# Side-chain changes in a minibinder against KdpE

The starting design is a 64-residue helical minibinder, modelled with its first three helices against a patch of helices and loops on its target. That target is KdpE from Roseobacteraceae, the response regulator of the two-component system for the KDP operon.

Target sequence: MARLLLADDDRLFCNAFRSGMIALGHQVETTSTGDMALKRLQEIGGAIDLVFLDMLMGGGGGAITLHRIRQIWPDLPVVVITGQLELADSPLFTEGLQLASERLAKPARLRELDEVIHRLLCG

Starting design: GFSPEQVKILAQLLSPAMVRFLKSKKFSEKQKAAIRAELAKLRKLTKGNPAVQKSIKELEEFLQ

Computed backbone of the complex, before any changes:
């Protein structure tokens, strides 16, 4: 189906994401920092169909990673996963997220993730 | 206010690369005022981070 890269430092979320997406027939790779995600994209770039990116990662910020992906791989879809509400009114956050293909709130349900994958890759 | 995690996220948006991206955009006067107000809050919350302070100053000058 699709080859997915998740960048998120929440191990429980990564495990649930991987298990759920594999059960739906996707190939999944997870990384815990933005720097690791960029390194994997450089190594296998054309094989990744879609990136899921956590904005709250501790070891390599999601916003910087999003910007770098857009510079190097402008056509690669990126879905930003973020906590709800607290930053909805932030103009800096809003303008920074204009680089994302889509936004999802945490916790993200498996069905929501699959719907976004279908929309971005089949639509 | 911002929580410590929110400050971390917003500080990432103040990297040199993101500052260049933001400076490439056109903002209405209403948007400029809102961004300036947020930068003033972040300046106080990021006093210990010289790189962020420099980015804030650069954006404040751009938004004048």
């Amino acid at each position: 189906m699709a080859r997915l890269l998740l960048a998120d430092d929440d191990r429980l979320f990564c495990n649930a994401f991987r298990s759920g997406m594999i059960a739906l027939g996707h190939q999944v790779e997870t990384t815990s920092t933005g720097d690791m995600a960029l390194k994997r994209l450089q190594e296998i770039g054309g094989a990744i169909d879609l990136v899921f990116l956590d904005m709250l990662m501790g070891g390599g910020g999601g916003a910087i990673t999003l910007h770098r992906i857009r510079q190097i791989w402008p056509d690669l879809p990126v879905v930003v996963i973020t906590g709800q509400l607290e930053l909805a009114d932030s103009p800096l956050f809003t303008e920074g997220l204009q680089l994302a293909s889509e936004r999802l709130a945490k916790p993200a349900r498996l069905r929501e993730l699959d719907e976004v994958i279908h929309r971005l890759l089949c639509g | 206010g911002f929580s410590p995690e929110q400050v971390k996220i917003l500080a990432q948006l103040l990297s040199p690369a993101m500052v260049r991206f933001l400076k490439s955009k056109k903002f209405s006067e209403k948007q400029k005022a809102a961004i300036r107000a947020e930068l003033a809050k972040l300046r106080k919350l990021t006093k210990g981070n010289p790189a962020v302070q420099k980015s804030i100053k650069e954006l404040e000058e751009f938004l004048q």

The binder's first helix sets Gln6, Ile9, Leu10, Leu13 and Leu14 against a nonpolar surface formed by target Leu56, Ala63, Leu87, Leu92 and Phe93. From the second helix, Met18 and Phe21 meet target His67, while binder Leu22, Lys25 and Phe27 gather around target Glu95. The third helix brings Ile35 and Glu38 to the target stretch from Ser90 to Leu92.

All structures and changes in binding described here come from computation, not experiment. Each variant is built on and compared with the best design so far, called the template.

## 1. Positions 27 and 38

Tyrosine in place of Phe27, with aspartate in place of Glu38, is predicted to be harmless but brings no gain, so the template stays. Either ring at loop position 27 rests against target Glu95. The shorter Asp38 loses touch with target Pro91 but keeps the hydrogen bonds to Ser90 and the Leu92 backbone, suggesting that either acid can serve here.

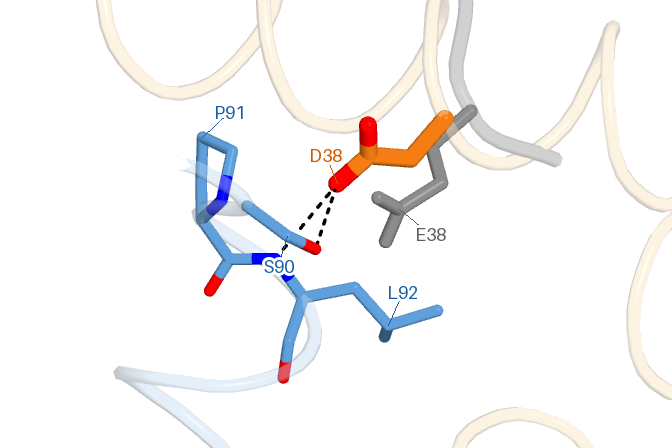
Aspartate in place of Glu38, with the old side chain gray, the new one orange and target Ser90, Pro91 and Leu92 blue. These views use one predicted model apiece and draw its polar contacts as dashes; the description keeps to bonds found in a majority of the models.

## 2. Positions 12 and 13

With glutamate in place of Gln12 and phenylalanine in place of Leu13, the modelled interface improves. Gln12 only grazes the target, whereas Glu12 hydrogen-bonds to the backbone of target Gly62 and Ala63. These begin a helix, where exposed amide groups typically welcome a negative charge. Phe13 keeps the leucine's contacts with target Ala63 and Phe93 and adds Met55, Gly96 and Leu97, apparently filling a nonpolar hollow more fully. Both mutations are carried forward, their separate contributions unknown.

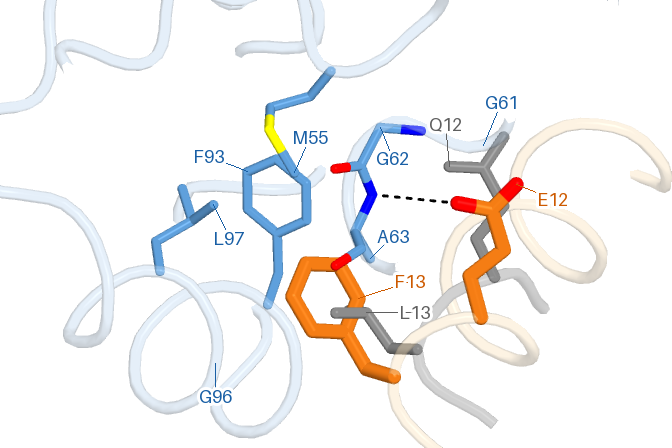
Glutamate in place of Gln12 and phenylalanine in place of Leu13, with target Met55, Gly62, Ala63 and Phe93.

## 3. Position 5

Lysine in place of Glu5 makes the design more likely to bind, by the model. The glutamate, early in the first helix, has no stable partner on the target. Lysine lies along target Leu56 and hydrogen-bonds to its backbone, probably because its long chain can deliver a donor group that glutamate lacks. Lys5 joins the template.

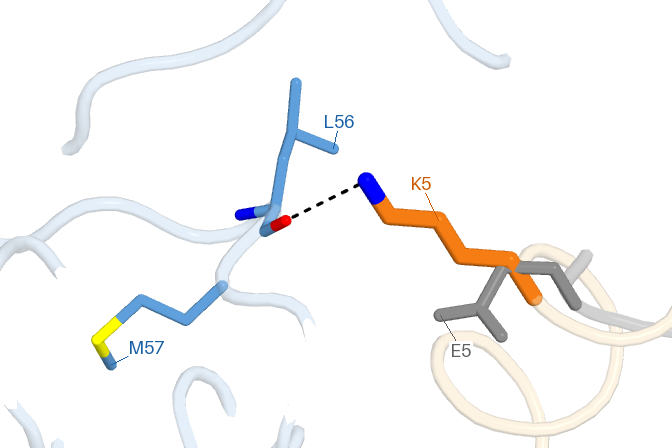
Lysine in place of Glu5, beside target Leu56 and Met57.

## 4. Positions 14 and 17

Tryptophan in place of Leu14 and arginine in place of Ala17 give a variant far inferior by the score, and it is dropped. In the template, Leu14 touches target Leu92 and Ala17 touches target His67. The variant cannot be placed reliably on the target, so its contacts are unknown. Crowding by either larger side chain is one possible cause.

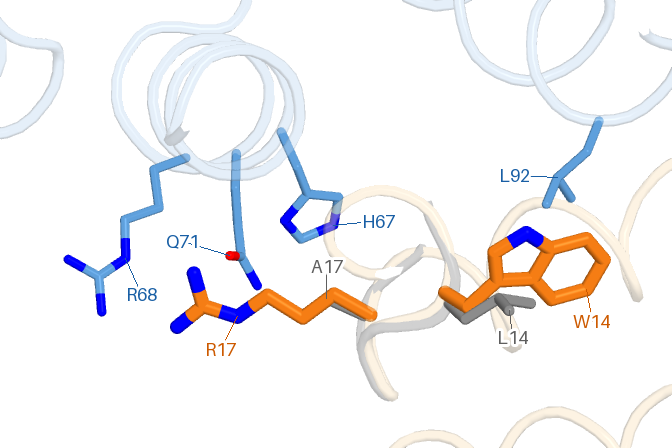
Tryptophan in place of Leu14 and arginine in place of Ala17, laid onto the template's pose near target His67, Gln71 and Leu92.

## 5. Positions 12 and 17

Glutamine in place of Glu12, together with isoleucine in place of Ala17, is predicted to be harmful. Gln12 still bonds to the backbone of target Gly62 and Ala63, but lacks the bond to Gly61 that glutamate makes in the current template. Ile17 reaches only target His67, as alanine does, and binder Lys5 loses its backbone bond. The missing charge may matter, though the pairing leaves this open. Neither mutation is kept.

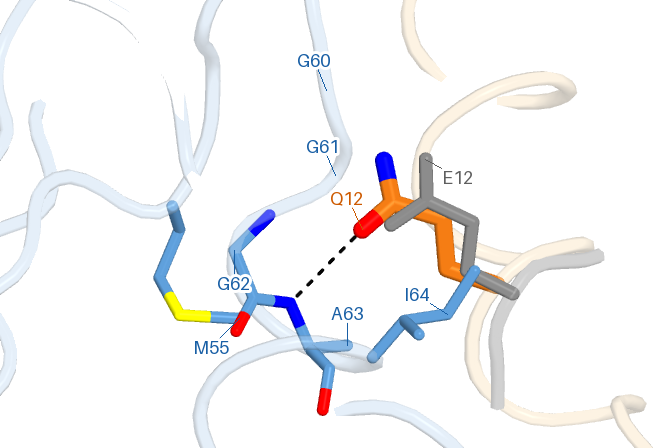
Glutamine in place of Glu12, beside target Gly60 through Ile64.

## 6. Position 22

The modelled interface deteriorates with lysine in place of Leu22. This second-helix residue already touches target Glu95, and lysine adds a salt bridge to it and a contact with Leu92. However, binder Leu10 and Phe13 lose that same leucine, and Lys5 loses its bond to target Leu56. The ion pair seemingly does not repay the cost of bringing a charge beside nonpolar contacts. Leu22 stays.

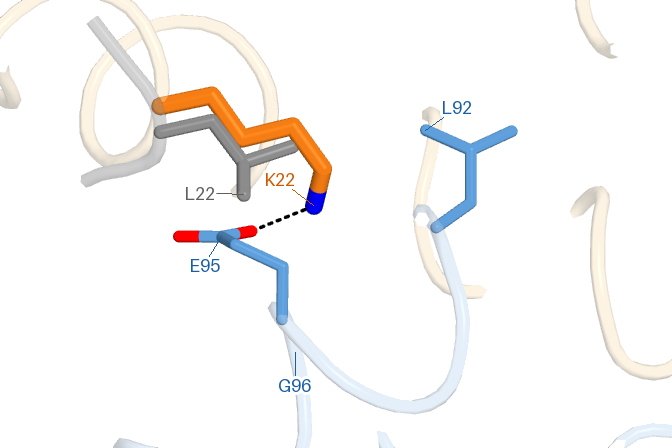
Lysine in place of Leu22, with target Leu92, Glu95 and Gly96.

## 7. Positions 9 and 42

With phenylalanine in place of both Ile9 and Leu42, the design is less likely to bind, by the model. Phe9 adds target Met55 to its neighbours, and Phe42, in the third helix, firms up a marginal contact with target Leu92. Meanwhile, binder Leu10 parts from target Leu87 and Leu92. The rings may displace existing contacts as they make their own, and neither is retained.

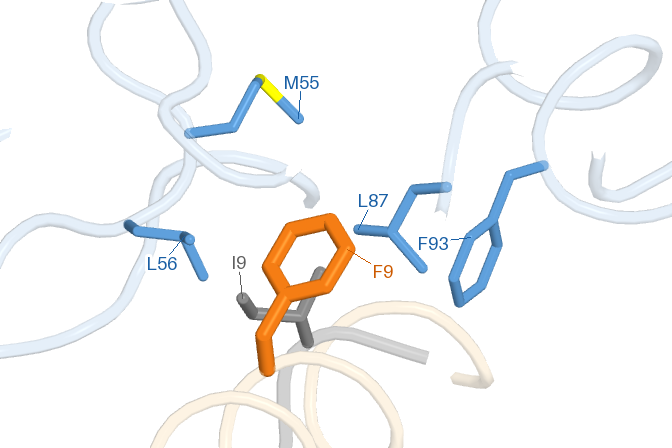
Phenylalanine in place of Ile9, among target Met55, Leu56, Leu87 and Phe93.

## 8. Positions 9 and 34

Phenylalanine in place of Ile9, now with tryptophan in place of Ala34, is predicted to be very harmful. Phe9 gains target Met55 and Leu85 but gives up Leu87, which binder Gln6 also loses. In the third helix, Trp34 spreads beyond target Pro91 to Asp89 and Ser90. Both variants carrying Phe9 fare poorly, hinting that isoleucine fits better, although the mutation is never tested alone. The template is unchanged.

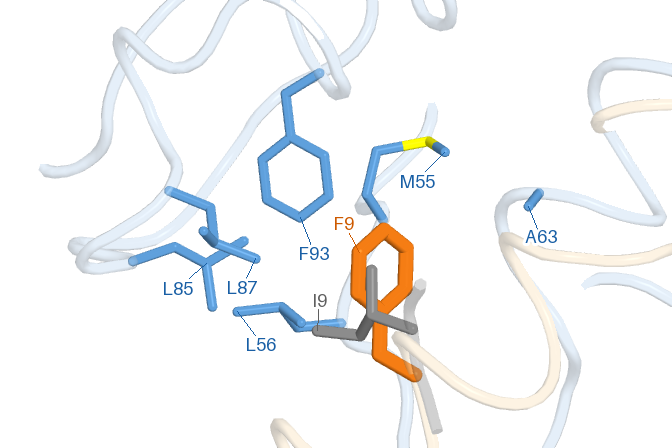
Phenylalanine in place of Ile9, with target Met55, Leu56, Leu85, Leu87 and Phe93.

## 9. Position 35

Tyrosine in place of Ile35 is inferior by the score and is not adopted. The isoleucine touches only target Pro91, while tyrosine also reaches Leu92 and hydrogen-bonds to Glu95. Elsewhere, binder Phe2 loses target Leu87, Ile9 loses target Phe93, and Lys5 loses its backbone bond. Extra bulk on the third helix may tip the first away from its site.

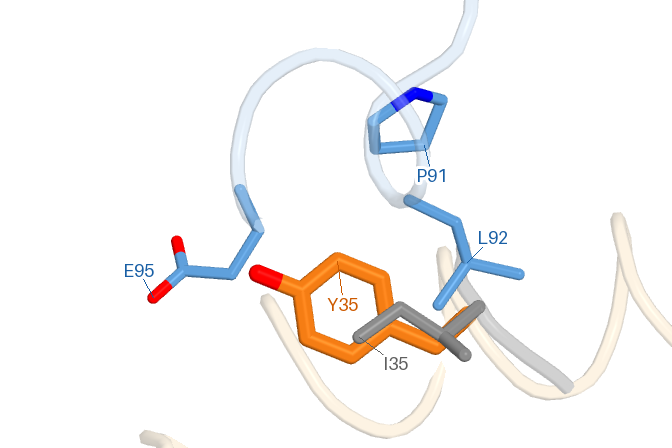
Tyrosine in place of Ile35, beside target Pro91, Leu92 and Glu95.

## 10. Positions 21 and 52

With arginine in place of Phe21 and alanine in place of Val52, the modelled interface deteriorates. The ring covers target Gly96, Gln98 and Leu99, of which arginine retains only Leu99. Binder Phe13 also loses target Leu97. Position 52, in the fourth helix, has no lasting target contact in either form, so any effect there is presumably indirect. Both mutations are discarded.

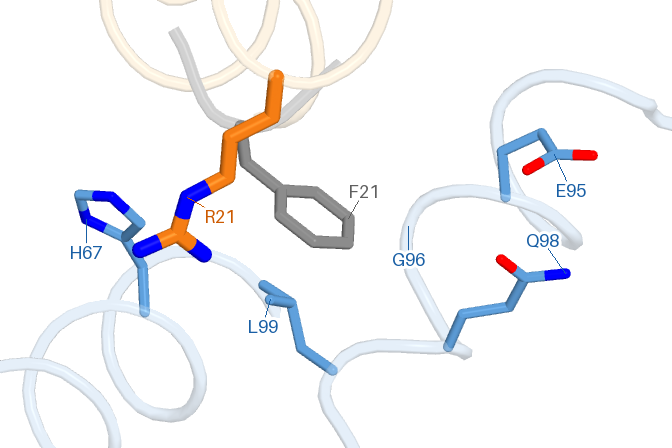
Arginine in place of Phe21, near target Gly96, Gln98 and Leu99.

## 11. Position 17

Phenylalanine in place of Ala17 is predicted to be helpful. Alanine reaches only target His67, whereas the ring extends from the second helix to target Arg70, Gln71 and Leu99 as well. Binder Ser15 gains a hydrogen bond to His67, although Glu12 loses one to target Gly62. The broad ring probably covers surface that a methyl group leaves exposed. Phe17 enters the template.

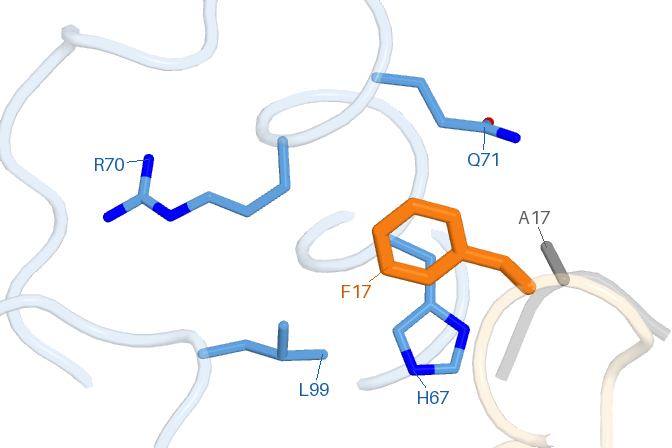
Phenylalanine in place of Ala17, with target His67, Arg70, Gln71 and Leu99.

## 12. Position 21

On its own, arginine in place of Phe21 leaves the design less likely to bind, by the model. Both side chains touch target Leu99, so the local contacts explain little. Nearby, binder Met18 shifts from target Glu95 to His67, and Phe17 loses target Arg70. The new charge finds no hydrogen-bond partner on the target, which may count against it. The template stands.

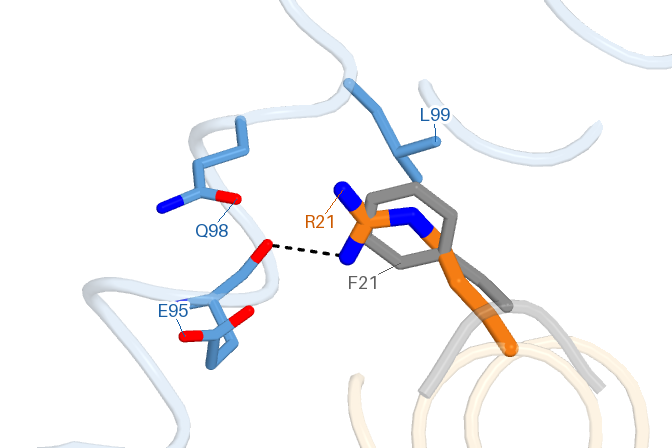
Arginine in place of Phe21, beside target Glu95, Gln98 and Leu99.

## 13. Positions 5 and 6

A variant with arginine in place of Lys5 and valine in place of Gln6 is inferior by the score and is set aside. Arg5 reproduces the lysine's contacts with target Leu56. Val6 touches target Glu86 and Leu87 but cannot form the glutamine's hydrogen bond to Glu86, and binder Phe2 loses Leu87. These losses are a plausible cause, though an effect of the arginine is not excluded.

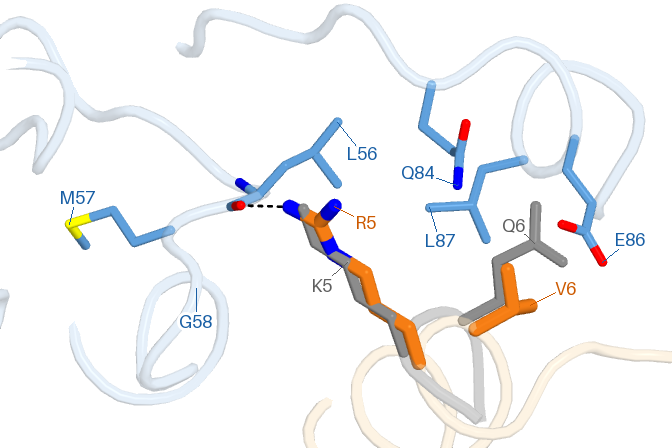
Arginine in place of Lys5 and valine in place of Gln6, with target Leu56, Glu86 and Leu87.

## 14. Positions 18 and 21

With glycine in place of Met18 and arginine in place of Phe21, the modelled interface improves. Glycine gives up the methionine's contacts with target Glu95 and Gly96 and only brushes His67. Arg21 now hydrogen-bonds to the backbone of target Glu95 while still touching Leu99. Gly18 is the only difference from variant 12, so removing the methionine plausibly gives arginine room to reach that backbone. Glycine is not tested alone, and the pair is carried forward.

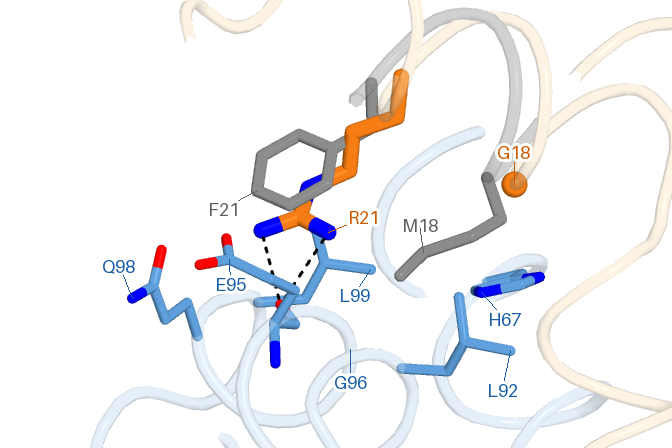
Glycine in place of Met18 and arginine in place of Phe21, with target His67, Glu95, Gly96 and Leu99.

## 15. Positions 12 and 22

Methionine in place of Glu12 and histidine in place of Leu22 make the design far less likely to bind, by the model. No dependable arrangement of the complex emerges. Methionine cannot reproduce the glutamate's bonds to the backbone of target Gly61 and Ala63, and histidine puts a polar ring where leucine meets target Glu95. Either could be responsible, and neither is kept.

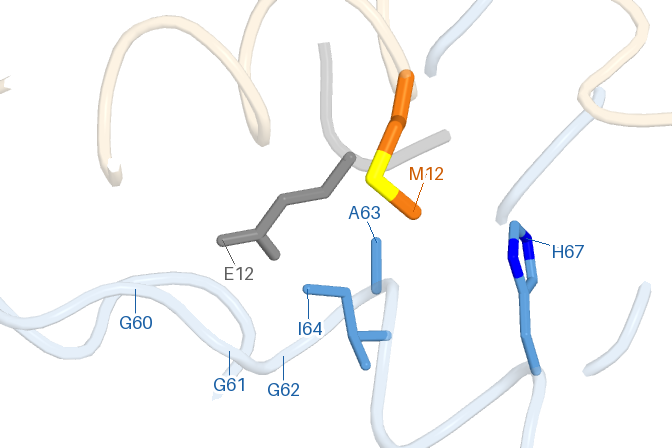
Methionine in place of Glu12, laid onto the template's pose beside target Gly60 through Ile64.

## 16. Positions 12 and 18

With glutamine in place of Glu12 and isoleucine in place of Gly18, the modelled interface deteriorates sharply. Gln12 bonds to the backbone of target Met55, Gly62 and Ala63, but not Gly61. Ile18 lies against target Ala63, Ile64 and His67, while binder Ser15 and Lys5 lose their hydrogen bonds to the target. A branched side chain at position 18 may unsettle its neighbours, compounding the loss of charge. The template is retained.

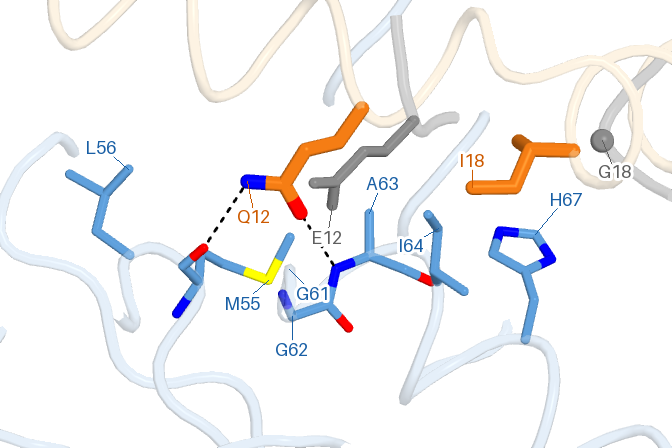
Glutamine in place of Glu12 and isoleucine in place of Gly18, with target Met55, Gly62, Ala63, Ile64 and His67.

## 17. Positions 15 and 38

Leucine in place of Ser15, combined with tyrosine in place of Glu38, is predicted to be very harmful and is rejected. In the template, Ser15 bonds from a loop to target His67, and Glu38 to target Ser90 and the Leu92 backbone. The variant has no trustworthy docked position, perhaps because bulky side chains replace both polar anchors at once.

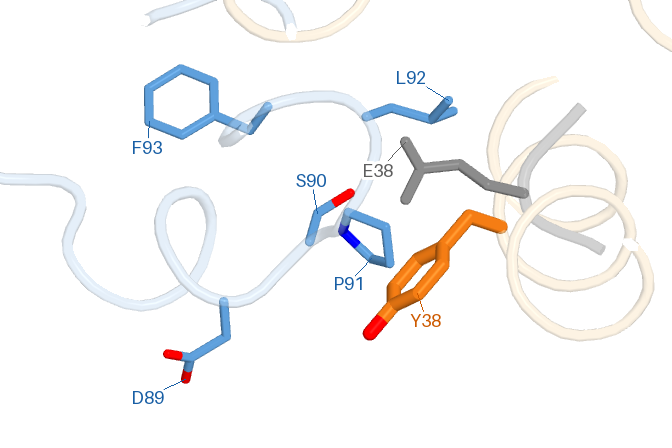
Tyrosine in place of Glu38, laid onto the template's pose near target Ser90, Pro91 and Leu92.

## 18. Positions 12 and 17

Glutamine in place of Glu12 and proline in place of Phe17 yield a variant far inferior by the score. Gln12 again misses the bond to target Gly61, and Pro17 loses the ring's contacts with target His67 and Gln71. Binder Lys5 also leaves target Leu56. Lost coverage may add to the effect of the missing charge, and neither mutation is adopted.

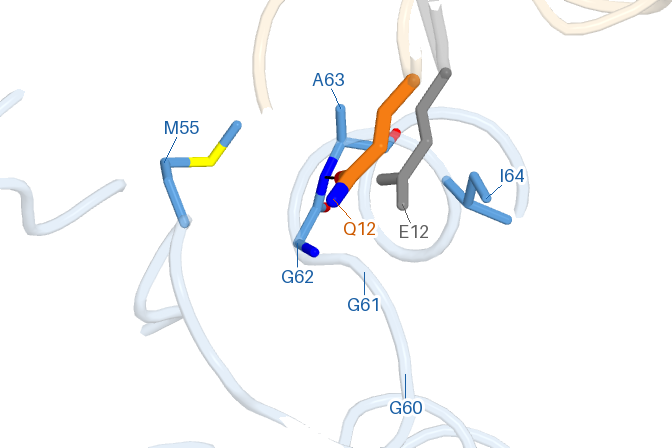
Glutamine in place of Glu12, near target Met55 and Gly60 through Ile64.

## The final design and what the target favors

The best design is variant 14, which is far superior to the start by the score and has a confidently predicted interface. It differs from the start by Lys5, Glu12, Phe13, Phe17, Gly18 and Arg21.

Final design: GFSPKQVKILAEFLSPFGVRRLKSKKFSEKQKAAIRAELAKLRKLTKGNPAVQKSIKELEEFLQ

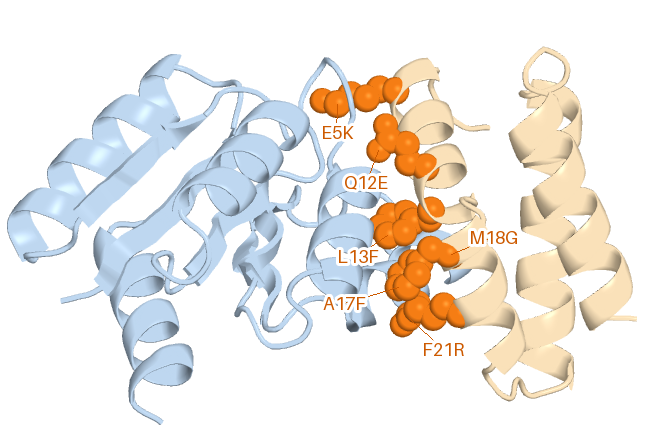
The whole final complex, with the target pale blue, the binder pale orange and side chains that differ from the start as orange spheres.

The predictions favor a nonpolar core on the binder's first helix, with aliphatic Ile9, Leu10 and Leu14 and aromatic Phe13 covering target Met55, Ala63, Leu87, Leu92 and Phe93. A further ring at position 17 suits target His67 and Gln71.

Around this core, they favor charged side chains that bond to the target's backbone: lysine at 5 for Leu56, glutamate at 12 for Gly61 and Ala63, and an acid at 38 for Leu92. Arginine at 21 does the same for Glu95, but is favored only alongside glycine at 18. Binder Gln6, Ser15 and Lys25 supply polar links to target Glu86, His67 and Glu95, respectively.

The predictions disfavor lysine at 22 and tyrosine at 35. On the weaker evidence of paired mutations, they also disfavor a neutral residue at 12 and large rings at 9, 14, 34, 38 or 42. In several modelled complexes, added local contacts come at the expense of those along the first helix, so a mutation is best judged across the whole interface.